The target is peptidyl-tRNA hydrolase from Bdelloidea: MSTNDSKSASSLIDTSPIVQYILLRGDLKKSKSYNDGALIAQACHACSAILFKTLDDVYTVNYLNDTANMHKIILNVPTEDELIQAHKTLTEGDIQHYLWLEKPENIKTCIAVKPYVKSDVENYFKQYKLYR

The starting design is an 89-residue minibinder: GEFDPDDPELKREIKFLVRALEKELKKKGLTPDQRALIQLMINFLKSPPSPNYKRVLKKGMKQAFGFDADDDSEEDWEELLEFLRRRAQ

Here is the predicted structure of the unmutated complex.
């Protein structure tokens, strides 16, 4: 029997999990250049970037060490302008994130947020619907 | 050098760090943020050892207590250990 009883981040603080928020442009679906695989790649790019840049952060290391509970919340941001506004808002709030710039098109496609306790940051994201 | 997760000196150091941080959790006056950071450092140290553990601890201690430590300096690491040792008295 697995002894994977190591405390998840949620059980240690206030029962709220450590999660990673991802904001993905919803309008890319309309582009012939962005099939499902290309859209998934955008999220992967942004996630890899923010996790690498924060490898020494206590929230990131606890999130990555708990692979059974490595939750991600993927949200729809309808347009590039709204994604840019989200970037500004997160920056002003000192919420660590990575804004992915896709080349060669030079368009911003995705934001991946550093892992945080969900309840500490969820107000930044309540305006967005789940990505479908 | 190469990182050895089974090094007896490393295991003793991690045991000291966990005990010292557990004593910090018992102290009065911790903010919720300090409590969370201390607990997360303890959880990390109880996970299988990682080559970046000194950097994680330095950043966690800066966030929780304002401890100012540079990069990969062994002198700053020894100062961190001494800081925790004194507080555990």
């Amino acid at each position: 029997m697995s002894t994977n009883d190591s405390k998840s981040a949620s059980s240690l603080i206030d029962t709220s999990p450590i999660v990673q928020y991802i904001l993905l442009r919803g309008d890319l679906k309309k582009s012939k250049s962005y099939n499902d695989g290309a859209l998934i790649a955008q999220a992967c790019h942004a996630c890899s970037a923010i996790l690498f840049k924060t490898l020494d952060d206590v929230y990131t290391v606890n999130y990555l060490n708990d692979t059974a509970n490595m939750h991600k919340i993927i949200l729809n941001v309808p347009t590039e302008d709204e994604l840019i506004q989200a970037h500004k808002t997160l920056t002003e709030g000192d919420i660590q994130h990575y804004l992915w710039l896709e080349k060669p098109e030079n368009i911003k496609t995705c934001i991946a947020v550093k892992p945080y306790v969900k309840s500490d940051v969820e107000n930044y994201f309540k305006q967005y619907k789940l990505y479908r | 050098g190469e990182f050895d997760p089974d090094d007896p000196e490393l295991k003793r150091e991690i045991k000291f760090l966990v005990r010292a941080l557990e004593k910090e959790l018992k102290k009065k006056g911790l903010t919720p943020d300090q409590r969370a950071l201390i607990q997360l450092m303890i959880n990390f140290l109880k996970s299988p050892p990682s080559p970046n553990y000194k950097r994680v601890l330095k950043k966690g201690m800066k966030q929780a207590f304002g401890f100012d430590a540079d990069d990969d300096s062994e002198e700053d690491w020894e100062e961190l250990l001494e800081f925790l040792r004194r507080r555990a008295q």

Every structure here is predicted, and every binding outcome is inferred from those predictions rather than measured.

Problem: What happens when the binder's second helix takes the change M to W at position 41?

Solution: The modelled interface deteriorates sharply, and the starting design remains the incumbent. The methionine only grazes target V58, and the tryptophan design cannot be placed reliably on the target. There may be too little room for a large, rigid ring.

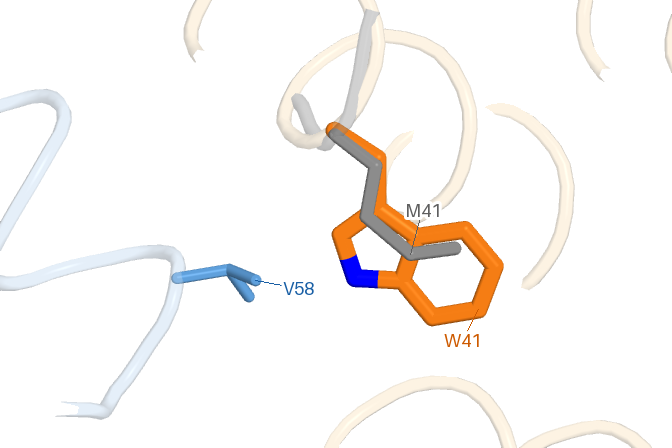
M to W at position 41 near target V58, with the old side chain gray, the new one orange and the target's residues blue. In every panel, a dashed line is a polar contact in that particular model; only those that persist from model to model count as bonds in the text.

Problem: How does the binder fare with F to T at position 44, in helix 2, and V to Y at position 56, in helix 3?

Solution: The modelled interaction gets much weaker, so neither change is kept. In the incumbent, F44 rests against target V61, while V56 meets target D56, V58 and V61. The new design has no dependable pose. Shrinking one hydrophobic side chain and enlarging the other could spoil their shared fit, but their effects cannot be separated.

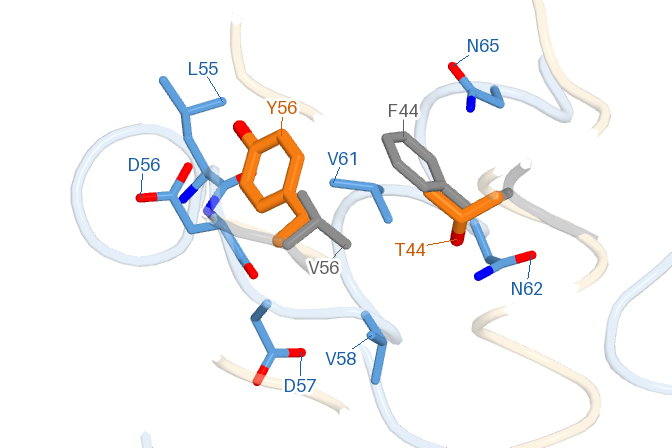
F to T at position 44 and V to Y at position 56, with target D56, V58 and V61.

Problem: What comes of pairing A to M at position 36 with N to F at position 43, both in helix 2?

Solution: The modelled interface holds about level, and the incumbent stays. Binder A36 has no consistent partner, whereas methionine reaches target I13, Y59 and V117. Phenylalanine keeps the asparagine's contact with target L12 and adds S8, A9 and N62. Meanwhile, binder N52 loses its hydrogen bond to target D56, which may offset the extra packing.

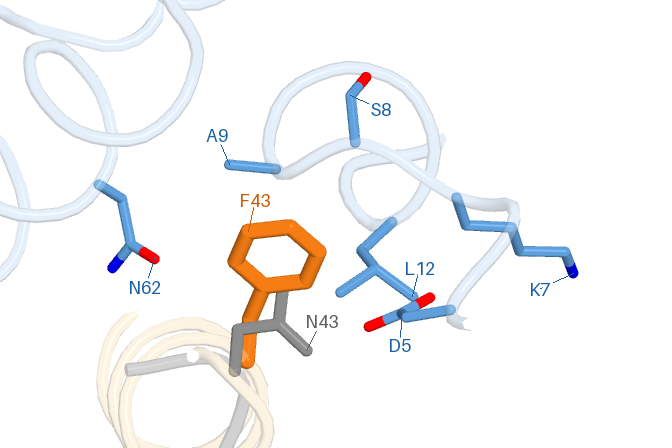
N to F at position 43, with target S8, A9, L12 and N62.

Problem: What does L to A at position 40, in helix 2, do?

Solution: It makes the modelled interaction far weaker and is set aside. The leucine lies against target V58, Y59 and N62, with a backbone hydrogen bond to N62. With alanine, no trustworthy arrangement emerges. In this particular sequence, the pose appears to depend on the leucine's packing.

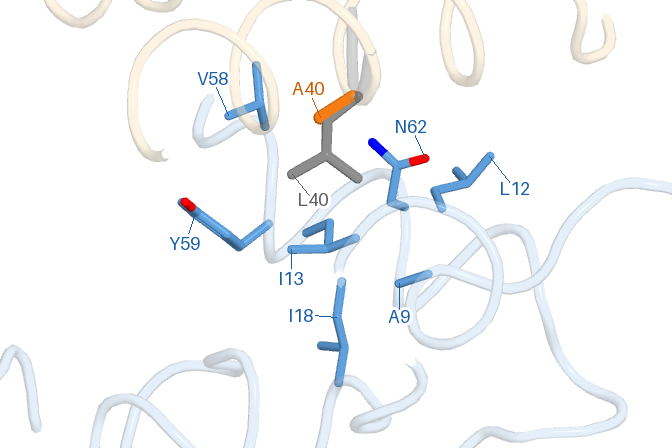
L to A at position 40, with target V58, Y59 and N62.

Problem: Does reversing a charge in helix 2, with D to K at position 33, matter?

Solution: The modelled interface improves, and this design becomes the incumbent. Neither side chain touches the target consistently, although binder Q63 gains a hydrogen bond to target D57. Local contacts do not explain the result. Removing a negative charge might suit a target surface that carries several aspartates.

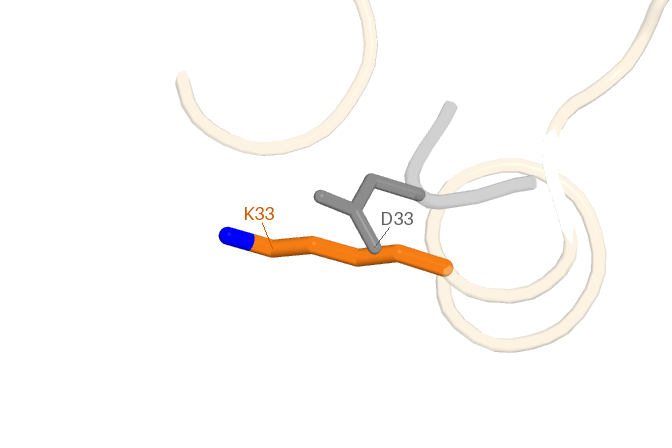
D to K at position 33, with no target residue near enough to be drawn.

Problem: With K33 in place, what follows from L to A at position 40 together with S to N at position 50, in a binder loop?

Solution: The modelled interaction gets stronger, and both changes are carried forward. The binder shifts its position. Where L40 lies against target Y59 and N62, A40 lies against V58 and Y59, keeping the backbone hydrogen bond to N62. Binder N50 brushes target V61, while serine has no regular partner. Binder K59 gains salt bridges to target D56 and D57, as hydrogen bonds from binder N52 and Q63 to those residues disappear.

The same alanine is damaging in the starting design, so its effect seems to depend on context. K33, N50 or both may allow a pose that accommodates it.

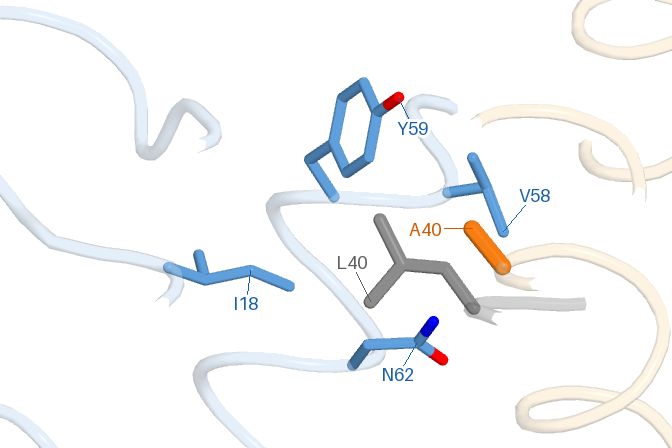
L to A at position 40, with target I18, V58, Y59 and N62.

Problem: What is the effect of K to R at position 46, in helix 2?

Solution: The modelled interface is essentially unchanged, and lysine stays. Both side chains are positive and neither settles against the target, which probably explains why the exchange matters so little.

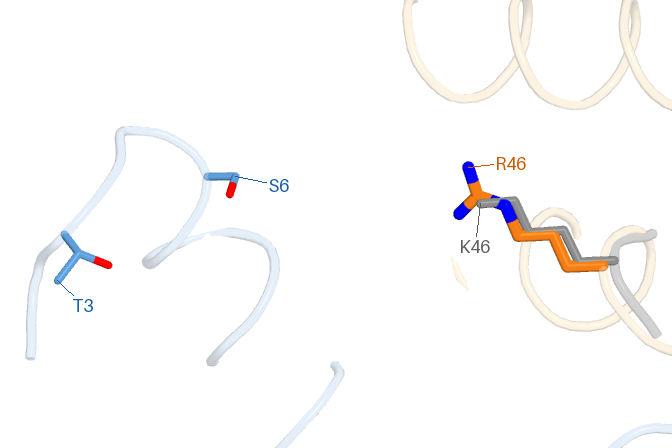
K to R at position 46, with target T3 and S6.

Problem: How does the design respond to F to I at position 44?

Solution: The modelled interaction gets weaker, so the incumbent keeps F44. Both residues contact target V58 and V61, but the pose moves with isoleucine. Binder N43 gains a hydrogen bond to target N62, and binder K59 loses its salt bridge to target D57. A broad aromatic ring may seat the helix better than a smaller, branched side chain, even though both are hydrophobic.

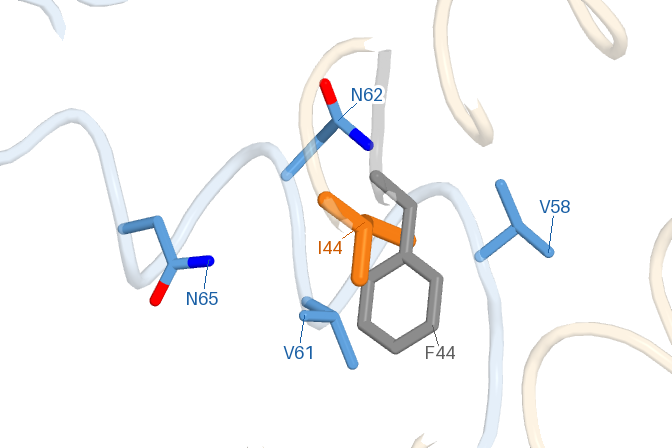
F to I at position 44, with target V58, V61, N62 and N65.

Problem: Where does V to S at position 56, in helix 3, leave the binder?

Solution: The modelled interface deteriorates severely, and valine is retained. It nestles against target D56, V58 and V61, whereas the serine design finds no reliable placement. A small hydroxyl-bearing side chain is probably a poor cover for the two target valines.

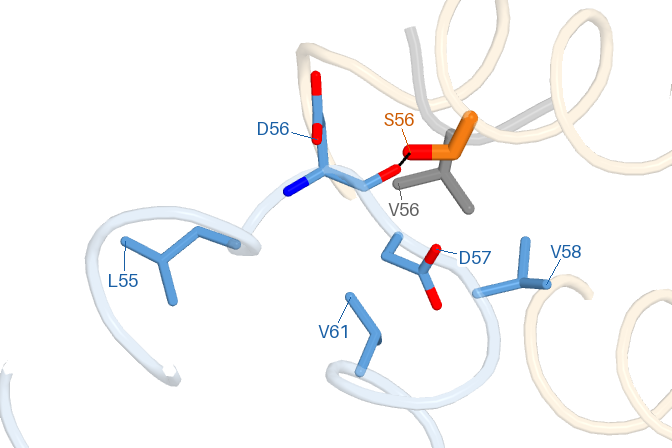
V to S at position 56, with target D56, V58 and V61.

Problem: What if a helix 2 amide is lengthened, with N to Q at position 43?

Solution: The modelled interface improves, making this the new incumbent. Asparagine only skims target N62, while glutamine packs against it, and binder Q63 regains its hydrogen bond to target D57. The extra methylene group plausibly supplies the reach while keeping a polar tip beside a polar partner.

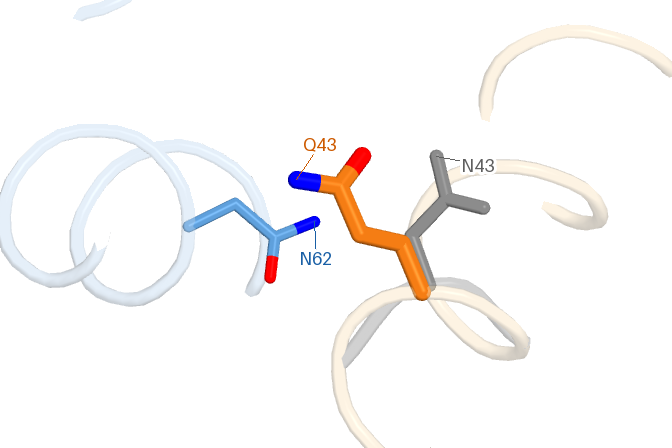
N to Q at position 43, with target N62.

Problem: How does A to N at position 36 turn out?

Solution: The modelled interaction gets stronger, and N36 joins the incumbent. Alanine makes only glancing contact with target Y59 and V117. Asparagine sits against V117 and forms a hydrogen bond to target D120. Its amide can donate to a carboxylate, a likely source of the gain.

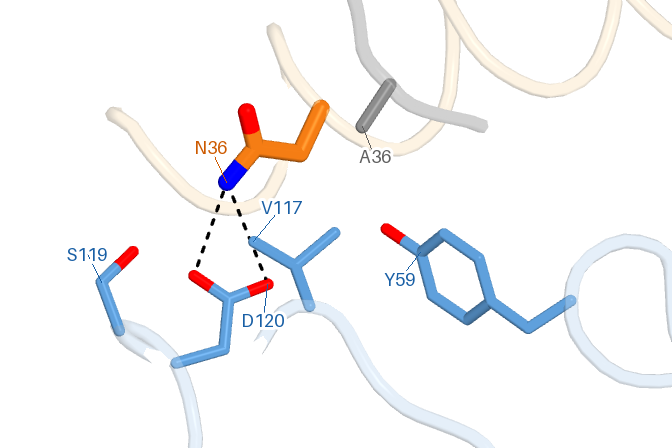
A to N at position 36, with target Y59, V117 and D120.

Problem: What results from F to E at position 44?

Solution: The modelled interaction becomes much weaker, and the change is dropped. Phenylalanine covers target V58 and V61, but with glutamate the binder's placement is uncertain. Burying a charge against valines is generally costly, so this result supports a preference for a large nonpolar group here.

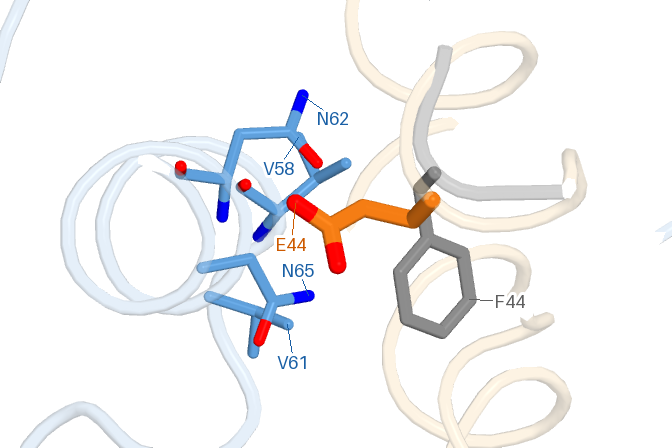
F to E at position 44, with target V58, V61, N62 and N65.

Problem: What do N to M at position 36 and V to N at position 56 do together?

Solution: The modelled interface deteriorates greatly, leaving the incumbent in place. Binder N36 hydrogen-bonds to target D120 and binder V56 rests on target D56 and V58, but the new design offers no credible pose for comparison. Position 56 is the likelier cause, since polar serine is damaging there and M36 is tolerated in an earlier pair. This design does not isolate either change.

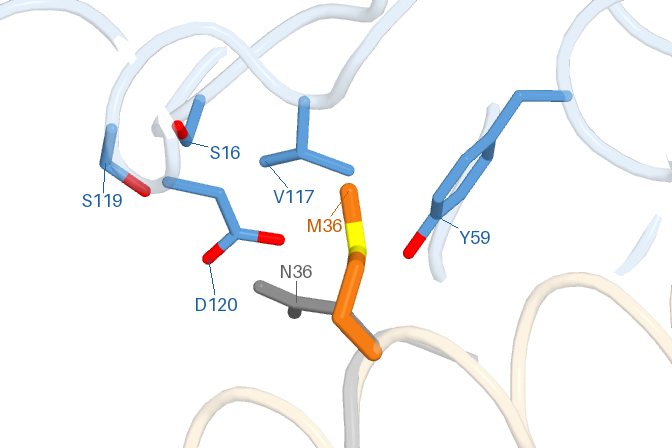
N to M at position 36, with target Y59, V117 and D120.

Problem: Does removing a charge, with K to Q at position 46, make a difference?

Solution: The modelled interaction stays about as strong, and the incumbent stands. Like lysine and arginine, glutamine makes no lasting target contact here, suggesting that this position contributes little.

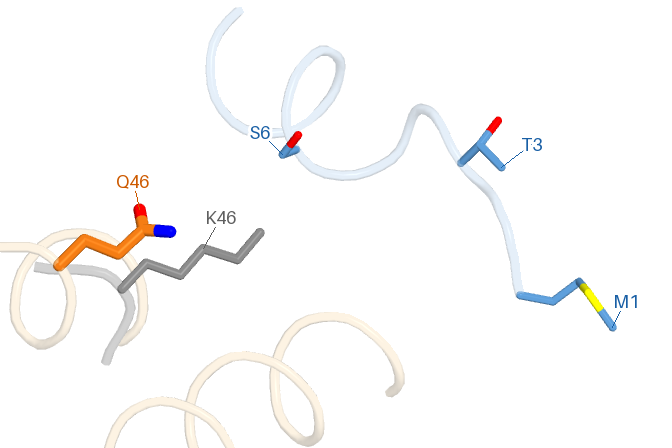
K to Q at position 46, with target M1, T3 and S6.

Problem: What happens with L to Y at position 45, in helix 2, plus R to F at position 55, in helix 3?

Solution: The modelled interaction gets far weaker, and both changes are discarded. Binder L45 has no stable target contact, while R55 lies against target D56 and forms a salt bridge with it. The altered binder cannot be positioned with confidence. Phenylalanine cannot make that salt bridge, but tyrosine might also disturb the binder's own packing, so the cause remains open.

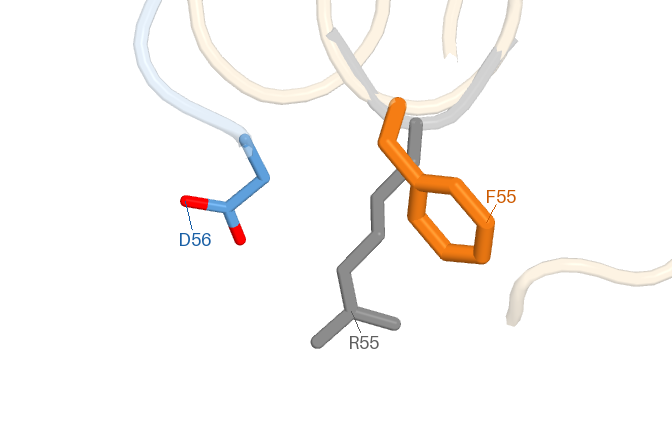
R to F at position 55, with target D56.

Problem: How does N to R at position 36 compare with the incumbent?

Solution: The modelled interface deteriorates, so N36 stays. Arginine keeps the contact with target V117 and replaces the hydrogen bond with salt bridges to target D14 and D120. Binder K59 also gains one to target D57. These contacts do not account for the decline. The cost of ordering a long, charged side chain and stripping away its water may outweigh them.

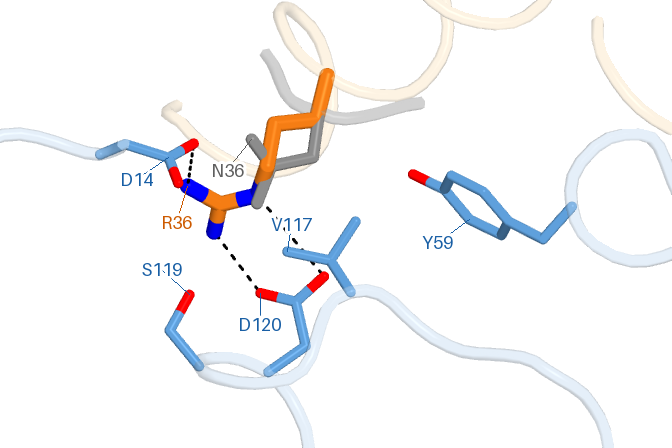
N to R at position 36, with target D14, V117 and D120.

Problem: What does K to V at position 33 bring?

Solution: The modelled interface is about the same, and lysine is kept. In the incumbent, K33 now rests against target D120, and valine does likewise. A positive charge thus seems unnecessary here, and the earlier gain may owe more to losing aspartate than to adding lysine.

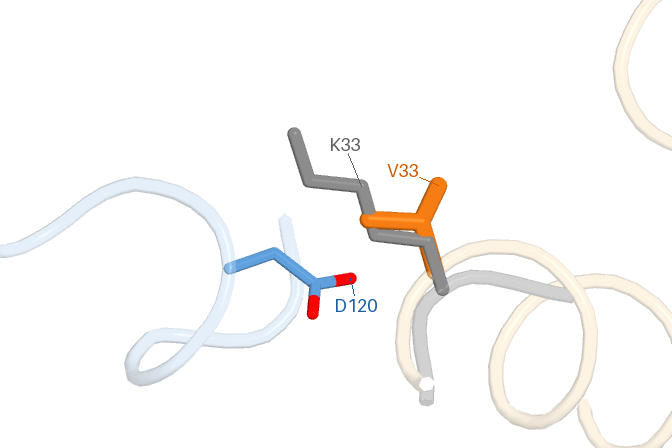
K to V at position 33, with target D120.

The best design overall is the last incumbent: GEFDPDDPELKREIKFLVRALEKELKKKGLTPKQRNLIQAMIQFLKSPPNPNYKRVLKKGMKQAFGFDADDDSEEDWEELLEFLRRRAQ

It carries D to K at position 33, A to N at position 36, L to A at position 40, N to Q at position 43 and S to N at position 50. Its modelled interaction is far stronger than that of the starting design, and its interface is predicted with confidence.

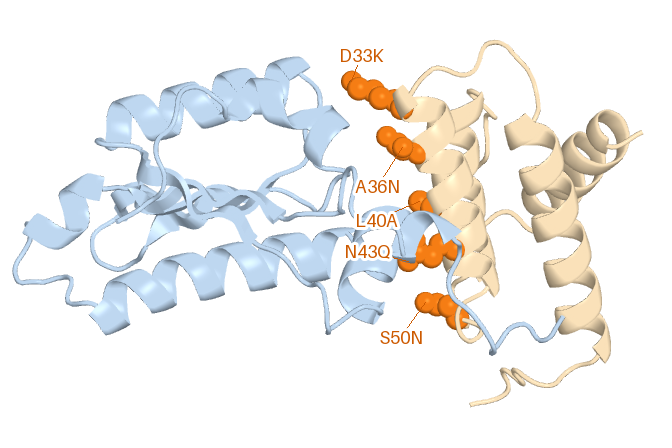
The whole final complex, with the target pale blue, the binder pale orange and the side chains that differ from the start as orange spheres.

Against this target, the predictions favor a binder that covers target V58, Y59 and V61 with nonpolar side chains, supplied here by L37, A40, F44 and V56. Phenylalanine is preferred at binder position 44 and compact valine at 56. Alanine at 40 is favored only in the designs that also have N50 and lack D33.

Around that patch, the predictions favor polar partners: binder R55 and K59 for salt bridges to target D56, asparagine at 36 for a hydrogen bond to target D120, and glutamine at 43 to reach target N62. Binder position 33 accepts lysine or valine, and 46 tolerates each residue tried. The predictions argue against aspartate at 33, arginine at 36, tryptophan at 41, isoleucine or especially glutamate at 44, and a small polar side chain at 56.